Fitting a minibinder to thiamine diphosphokinase

How does a small protein grip a surface that mixes aromatic rings, exposed backbone and charges of both signs? This largely β-stranded site on thiamine diphosphokinase from Peptoniphilus poses that problem: covering its nonpolar parts also means finding partners for polar groups that would otherwise bond to water. The structures and outcomes that follow are computed, so they are plausible predictions that no measurement has checked.

The target sequence is: MKKALLISGGRQVSKELIEKYLDRFIIIADGGARLLMKYGLRADILLGDLDSIGEEALTYIKEHEIEVKKFPAKKDFTDTELALSYLVDEEYKDIVILGALGTRLDHELANLMNLKKLYMKGIRAKIEDDYNEVIYVEEGFYDFEKTNKKYFSLINAGTSMNFTTKGLYYEVEDLEINSENPSRGVSNEMVGEKATIKINSGSAFIIQSRD

The starting binder, 70 residues long, is: MTEEQREKLAEVIERIGRRRVEEAESGAQAASFRRFIEEAAEFARSPDAKPRQFPIRDPDGGDDVLEVLQ

Computed backbone of the complex, before any changes:
């Protein structure tokens, strides 16, 4: 299965987090070139315009043989969406997205909807930063390993959802979340090293987070 | 998926799930995870099942369910 890492132009993430995914195909969107240089990291493709890249960044790109791709500007597409479209067209089936959180709330919400779009195309995807990890799910069977992100939350992503949990501090069986109880699945925690989530119907964001 | 692909998916779920049950920290966790796997495998045999509904990871670092089916 083809695996990719997308680094977008939101809040900068730690070098340690990027290093978890260095064995992937790496595409950089927006202002990501500065982050590559800051951390001395490799990438395969930088999405951007050579005219807006400073001489230091251009030297780095040449020395590290990074391909710069310029896509035509599209009124309805962000740089993140253009990069994701490239990865979809190249048949990547597992995508980790960094730099998609922080700064503007409207960009964050749009990026969360990109997870749904990828899910609908049969692509495994997550958005991650140093404090958060987010996936989009529909009916199915999901298991999780404990991480350094203490909180475990389910957020209804549609009209309603129904789910069963095991291995969390607050366990539920066949619980419905709708507009009447939107925060019922928020700020749970894993009891041990493993948790299981069965989504019986509907759709959700599953978020692991920490302070 | 075809019926043959659904049966293969269910068999992979059961195989990976058995290894994860063996790693359980207690008998209660083992029983709970075994039931979860049995339900997943049963659903995988249904005509509505899709591979993305079963992202159950191989604990030994092997391929997960999605990679086995392509």
């Amino acid at each position: 299965m083809k695996k990719a890492l997308l680094i977008s132009g939101g809040r900068q993430v730690s070098k340690e987090l990027i290093e978890k995914y260095l064995d992937r195909f790496i595409i950089i969107a927006d202002g990501g070139a500065r982050l590559l240089m800051k951390y001395g990291l490799r990438a395969d493709i930088l999405l951007g315009d050579l005219d807006s890249i400073g001489e230091e960044a251009l030297t780095y790109i040449k020395e590290h043989e990074i391909e710069v791709k310029k896509f035509p500007a599209k009124k309805d597409f962000t740089d993140t969406e253009l990069a994701l479209s490239y990865l979809v067209d190249e048949e990547y089936k597992d995508i980790v997205i960094l730099g998609a959180l922080g700064t503007r709330l409207d960009h964050e919400l749009a990026n969360l909807m990109n997870l749904k779009k990828l899910y609908m195309k049969g692509i495994r995807a997550k958005i991650e930063d140093d404090y958060n990890e987010v996936i989009y799910v529909e009916e199915g069977f999901y298991d999780f390993e404990k991480t350094n992100k203490k909180y475990f939350s389910l957020i209804n992503a549609g009209t309603s959802m129904n789910f069963t949990t095991k291995g969390l501090y607050y366990e539920v069986e066949d619980l419905e979340i709708n507009s009447e109880n939107p925060s019922r699945g928020v700020s749970n925690e894993m009891v041990g090293e493993k948790a299981t989530i069965k989504i019986n119907s509907g759709s959700a964001f599953i978020i692991q987070s920490r302070d | 998926m075809t019926e043959e692909q659904r049966e293969k998916l269910a068999e992979v779920i059961e195989r990976i799930g058995r290894r994860r049950v063996e790693e359980a920290e207690s008998g209660a966790q083992a029983a709970s995870f075994r039931r979860f796997i049995e339900e997943a495998a049963e659903f995988a045999r249904s005509p509505d099942a899709k591979p993305r509904q079963f992202p159950i990871r191989d604990p030994d670092g092997g391929d997960d369910v999605l990679e086995v089916l392509q």

At the start, the binder's second helix lies against target F141, Y142 and T196, the following loop runs beside the F141 strand, and the third helix reaches target M1, K3 and R124. Each candidate is made from, and compared with, the best design so far, called the incumbent. All replacements are in the binder.

What happens with F36Y/F54H/I56M, which alters the second helix and the loop? The modelled interface deteriorates sharply, and the starting design stays. Binder F36 rests against target F141, Y142 and T196, binder F54 also meets F141, and binder I56 only grazes F141 and D143. The candidate cannot be placed reliably on the target. Making two contacting rings more polar may be costly, but the three replacements cannot be judged separately.

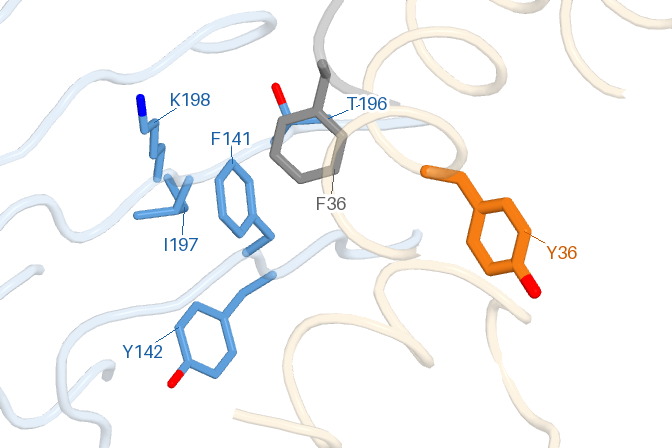
F36Y is laid onto the earlier design's pose, with the old side chain gray, the new one orange, and target residues including F141, Y142 and T196 blue. These views use one predicted model apiece and draw its polar contacts as dashes; the description keeps to bonds found in a majority of the models.

How does F36Q/A40Q/F54M fare in the same region? Predicted binding is much weaker, so the candidate is dropped. All three original side chains touch target F141, and no dependable bound arrangement emerges without them. Glutamine puts an amide in place of a ring at 36 and a methyl at 40, plausibly spoiling a nonpolar patch, though methionine at 54 may share the blame.

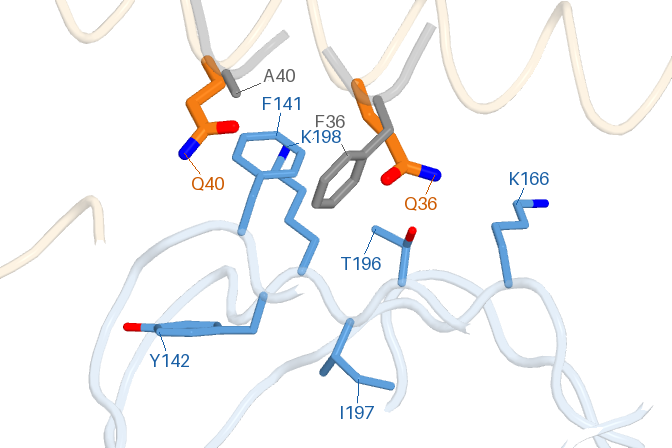
F36Q and A40Q are shown with target residues including F141, Y142 and T196.

What does the single loop replacement P55I do? The modelled interface improves greatly, and this candidate becomes the incumbent. Proline leans on target Y142. Isoleucine keeps that contact and adds backbone-to-backbone hydrogen bonds with target F141 and D143. Proline lacks an amide hydrogen and restricts the chain, so removing it probably lets the loop pair with the target strand. Nearby, the backbone of binder F54 gains a hydrogen bond to target R124, and binder R52 gains one to the backbone of target M120, although packing against target E193 and G140 is lost.

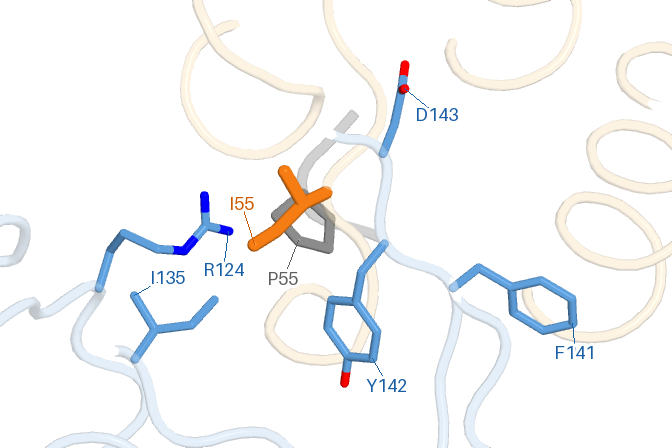
P55I is shown with target residues including F141, Y142 and D143.

What if I55F puts a ring at that position? Predicted affinity decreases, and isoleucine stays. Phenylalanine preserves the backbone pairing and touches target R124 as well as Y142, but binder R52 loses its hydrogen bond to target M120. The larger side chain may nudge the loop out of its preferred position.

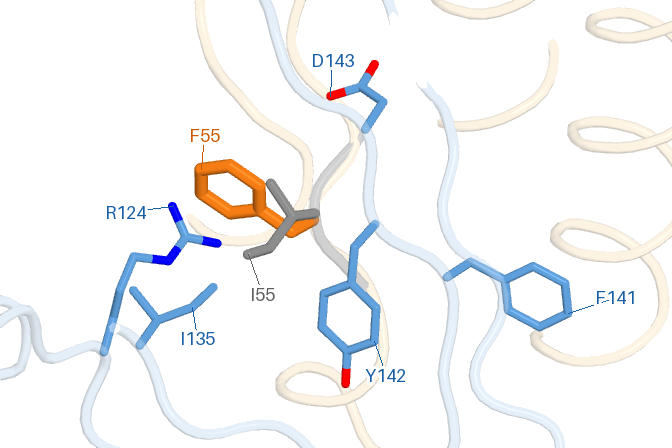
I55F appears with target residues including R124 and Y142.

How does F36L/F43Y/I55V, spanning the second helix and loop, compare? It is predicted to be very harmful and is set aside. In the incumbent, binder F36 and I55 both contact target Y142, while binder F43 lies against target E139 and F141. The candidate's placement is too uncertain to read new contacts. Shrinking two side chains and adding a hydroxyl to a third may loosen the fit, even though each change looks conservative.

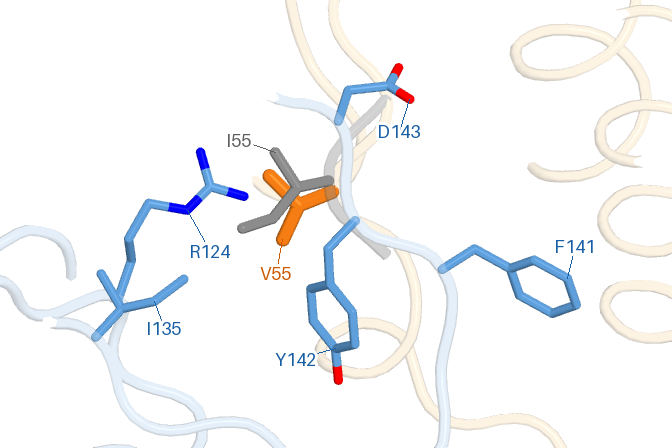
I55V is shown with target residues including F141, Y142 and D143.

What follows from E67Y in the third helix? Predicted affinity decreases steeply, so glutamate is retained. Binder E67 touches target M1 and forms a salt bridge with target K3. Neutral, bulky tyrosine cannot reproduce that charge pair, which may be why the model finds no convincing way to seat the binder.

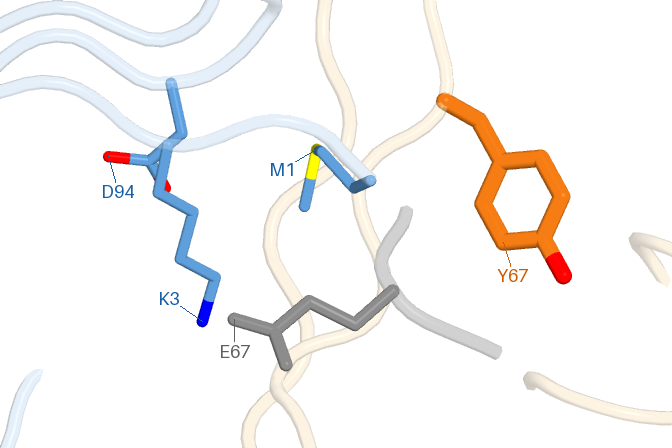
E67Y is laid onto the earlier design's pose beside target M1, K3 and D94.

What is the effect of R35S in the second helix? It is predicted to be harmless but offers no gain, and the incumbent stands. Neither arginine nor serine makes lasting contact with the target, which probably explains the tolerance. A salt bridge between binder E23 and target K194 disappears at no evident cost.

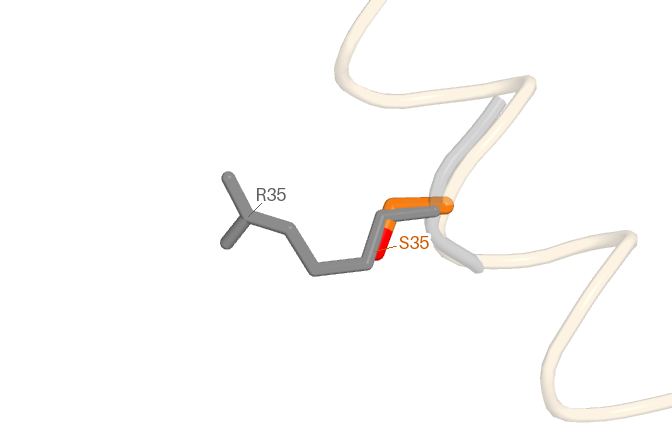
R35S is shown with no target residue near enough to draw.

What comes of I37Y/E38D/I56F, in the second helix and loop? Predicted binding is stronger, and all three replacements are carried forward. Where binder I37 has no lasting contact, tyrosine hydrogen-bonds to target D143 and lies against D143 and T196. Binder F56 settles onto target F141 and D143, which isoleucine only brushes, while position 38 stays out of contact. Binder F36 also extends its reach to target I197 and K198, though contacts with target M120 are lost. The two new rings are plausible contributors, but this candidate isolates neither.

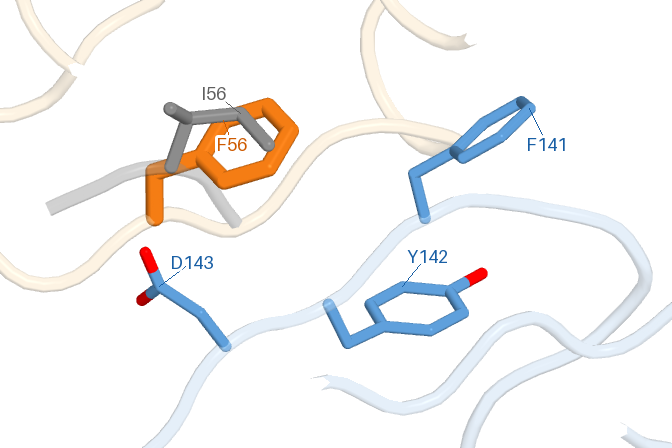
I56F appears beside target F141, Y142 and D143.

What does reversing a loop charge with R52D do? The modelled interface deteriorates, and arginine is kept. Binder R52 rests on target Y119, and aspartate touches both Y119 and G122. Elsewhere, binder Y37 stops packing against target D143. A long cationic side chain may suit the aromatic Y119 better than a short carboxylate, although the contacts do not settle this.

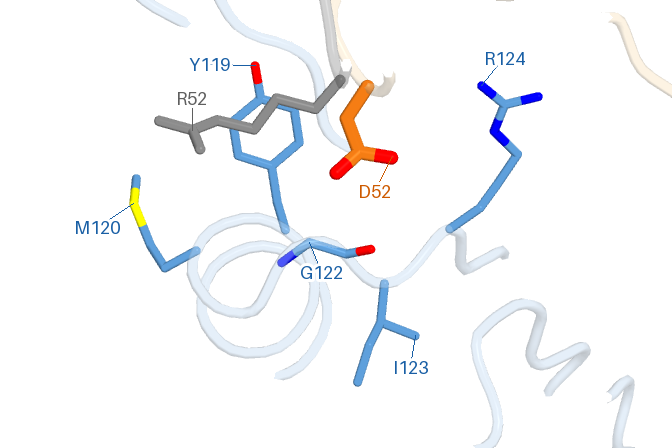
R52D is shown with target residues including Y119, M120 and G122.

How does the second helix respond to F36Q/E39S/A40Y? Predicted binding is far weaker, leaving the incumbent in place. Binder F36 spans target F141, Y142 and T196 through K198, binder E39 forms a salt bridge with K198, and binder A40 sits against F141. No trustworthy complex emerges for the candidate. The lost ring, the lost charge and crowding at 40 are all possible causes.

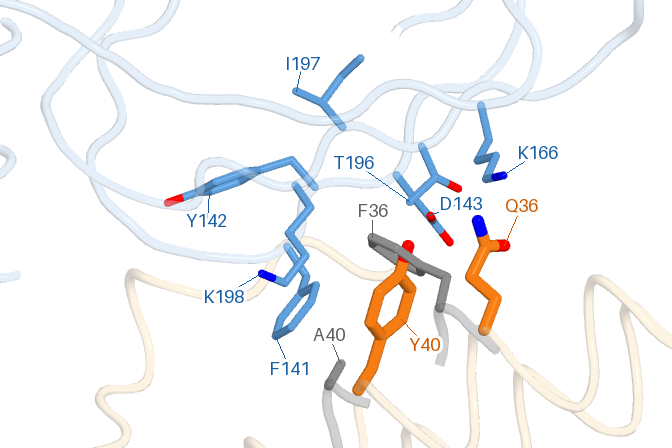
F36Q and A40Y appear with target residues including F141, Y142, T196 and K198.

And what of F33D, earlier in that helix? Predicted affinity is essentially unchanged, and the replacement is not adopted. Binder F33 lies against target K194 and T196, whereas aspartate hardly reaches them. This packing seems dispensable, or perhaps a negative charge near the lysine offsets its loss.

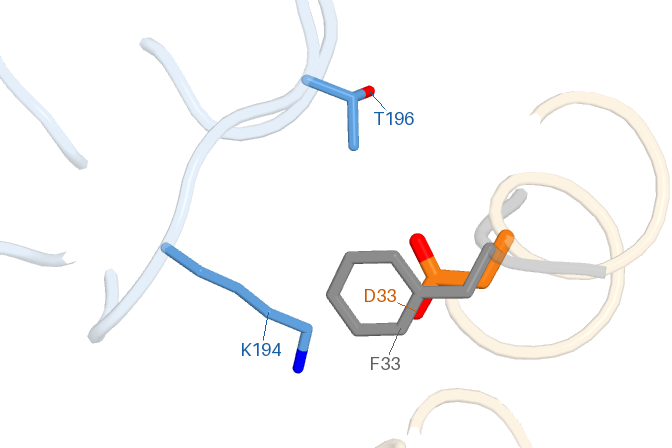
F33D is shown beside target K194 and T196.

What happens when V65I adds one carbon in the third helix? The change is predicted to be harmful, so valine remains. Both side chains merely skim target R124, so their own contacts do not explain the result. The cost may be indirect: binder F54 loses its backbone hydrogen bond to R124, binder R57 brings a like charge near that arginine, and binder Y37 loses packing against target D143.

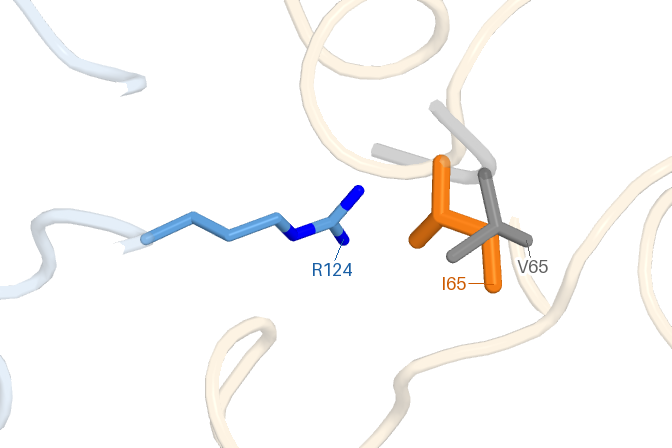
V65I appears next to target R124.

How does Y37D in the second helix turn out? The modelled interface deteriorates severely, and tyrosine stays. Aspartate gives up the hydrogen bond to target D143 and the packing against D143 and T196, making no stable contact in return. It is probably too short and may be repelled by D143. This favors tyrosine over aspartate, without showing how much tyrosine adds over the original isoleucine.

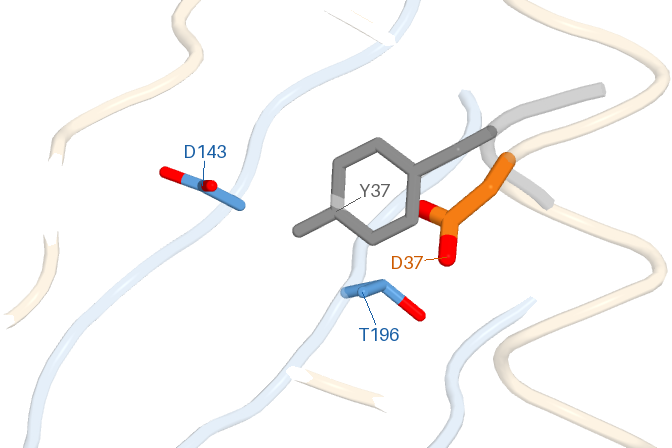
Y37D is shown with target D143 and T196.

What does R57V do in the loop? It is predicted to be helpful and joins the incumbent. Arginine and valine both hydrogen-bond through their backbone to target D143 and both touch target E145, so the contacts leave the gain unexplained. One possibility is that β-branched valine favors the extended shape needed for strand pairing.

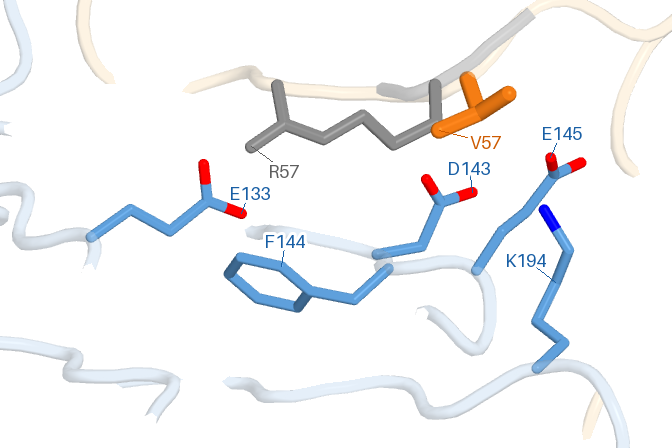
R57V appears with target residues including D143, F144 and E145.

What results from A40M in the second helix? Predicted affinity decreases greatly, and alanine is retained. Methionine still touches target F141, but binder F54 loses both its contact with that ring and its backbone hydrogen bond to target R124, while binder F36 no longer reaches target I197. The longer side chain probably crowds its neighbors, consistent with the poor showing of the combinations containing glutamine or tyrosine here.

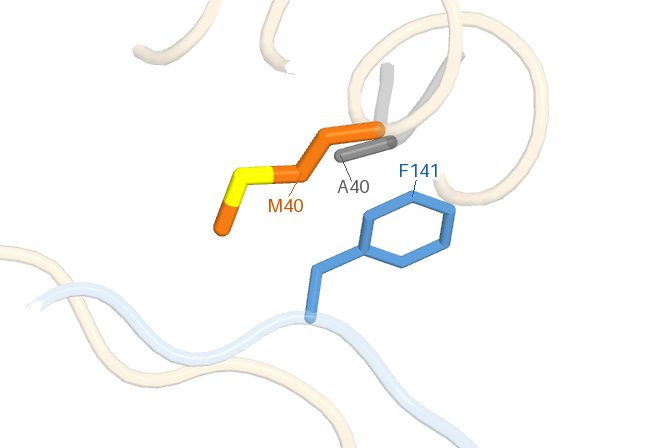
A40M is shown against target F141.

The best design overall carries I37Y/E38D/P55I/I56F/R57V. Its interface is modelled with confidence, and its predicted binding is much stronger than that of the starting design.

Its sequence is: MTEEQREKLAEVIERIGRRRVEEAESGAQAASFRRFYDEAAEFARSPDAKPRQFIFVDPDGGDDVLEVLQ

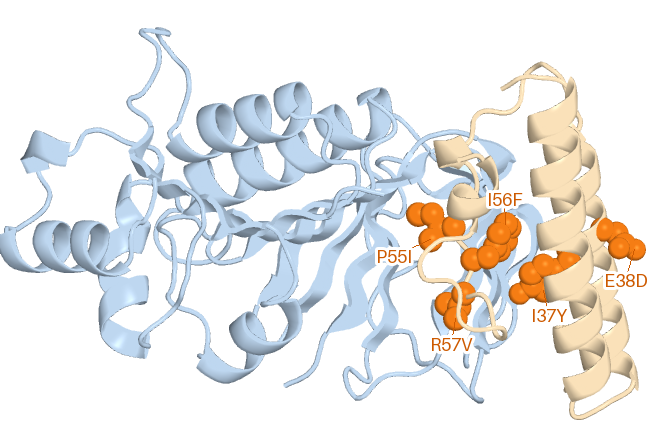
The whole final complex shows the target in pale blue and the binder in pale orange, with side chains that differ from the start as orange spheres.

What, then, does this target want? The predictions favor a binder segment at 53 to 57 whose backbone pairs with target F141 and D143. Isoleucine is preferred to proline or phenylalanine at 55, and valine to arginine at 57. Around target F141, they favor binder phenylalanines at 36, 43, 54 and 56, though these are tested only in combinations, with a small alanine at 40. Binder Y37 supplies a ring and a hydrogen bond to target D143. Farther out, the favored design keeps binder R52 against target Y119, V65 near target R124, and acidic side chains at 39 near target K198 and at 67 near the target's amino terminus.

The predictions argue against bulk at binder position 40, aspartate at 37 or 52, isoleucine at 65 and tyrosine at 67, and every combination that replaces F36 fares badly. Positions 33 and 35 appear more forgiving.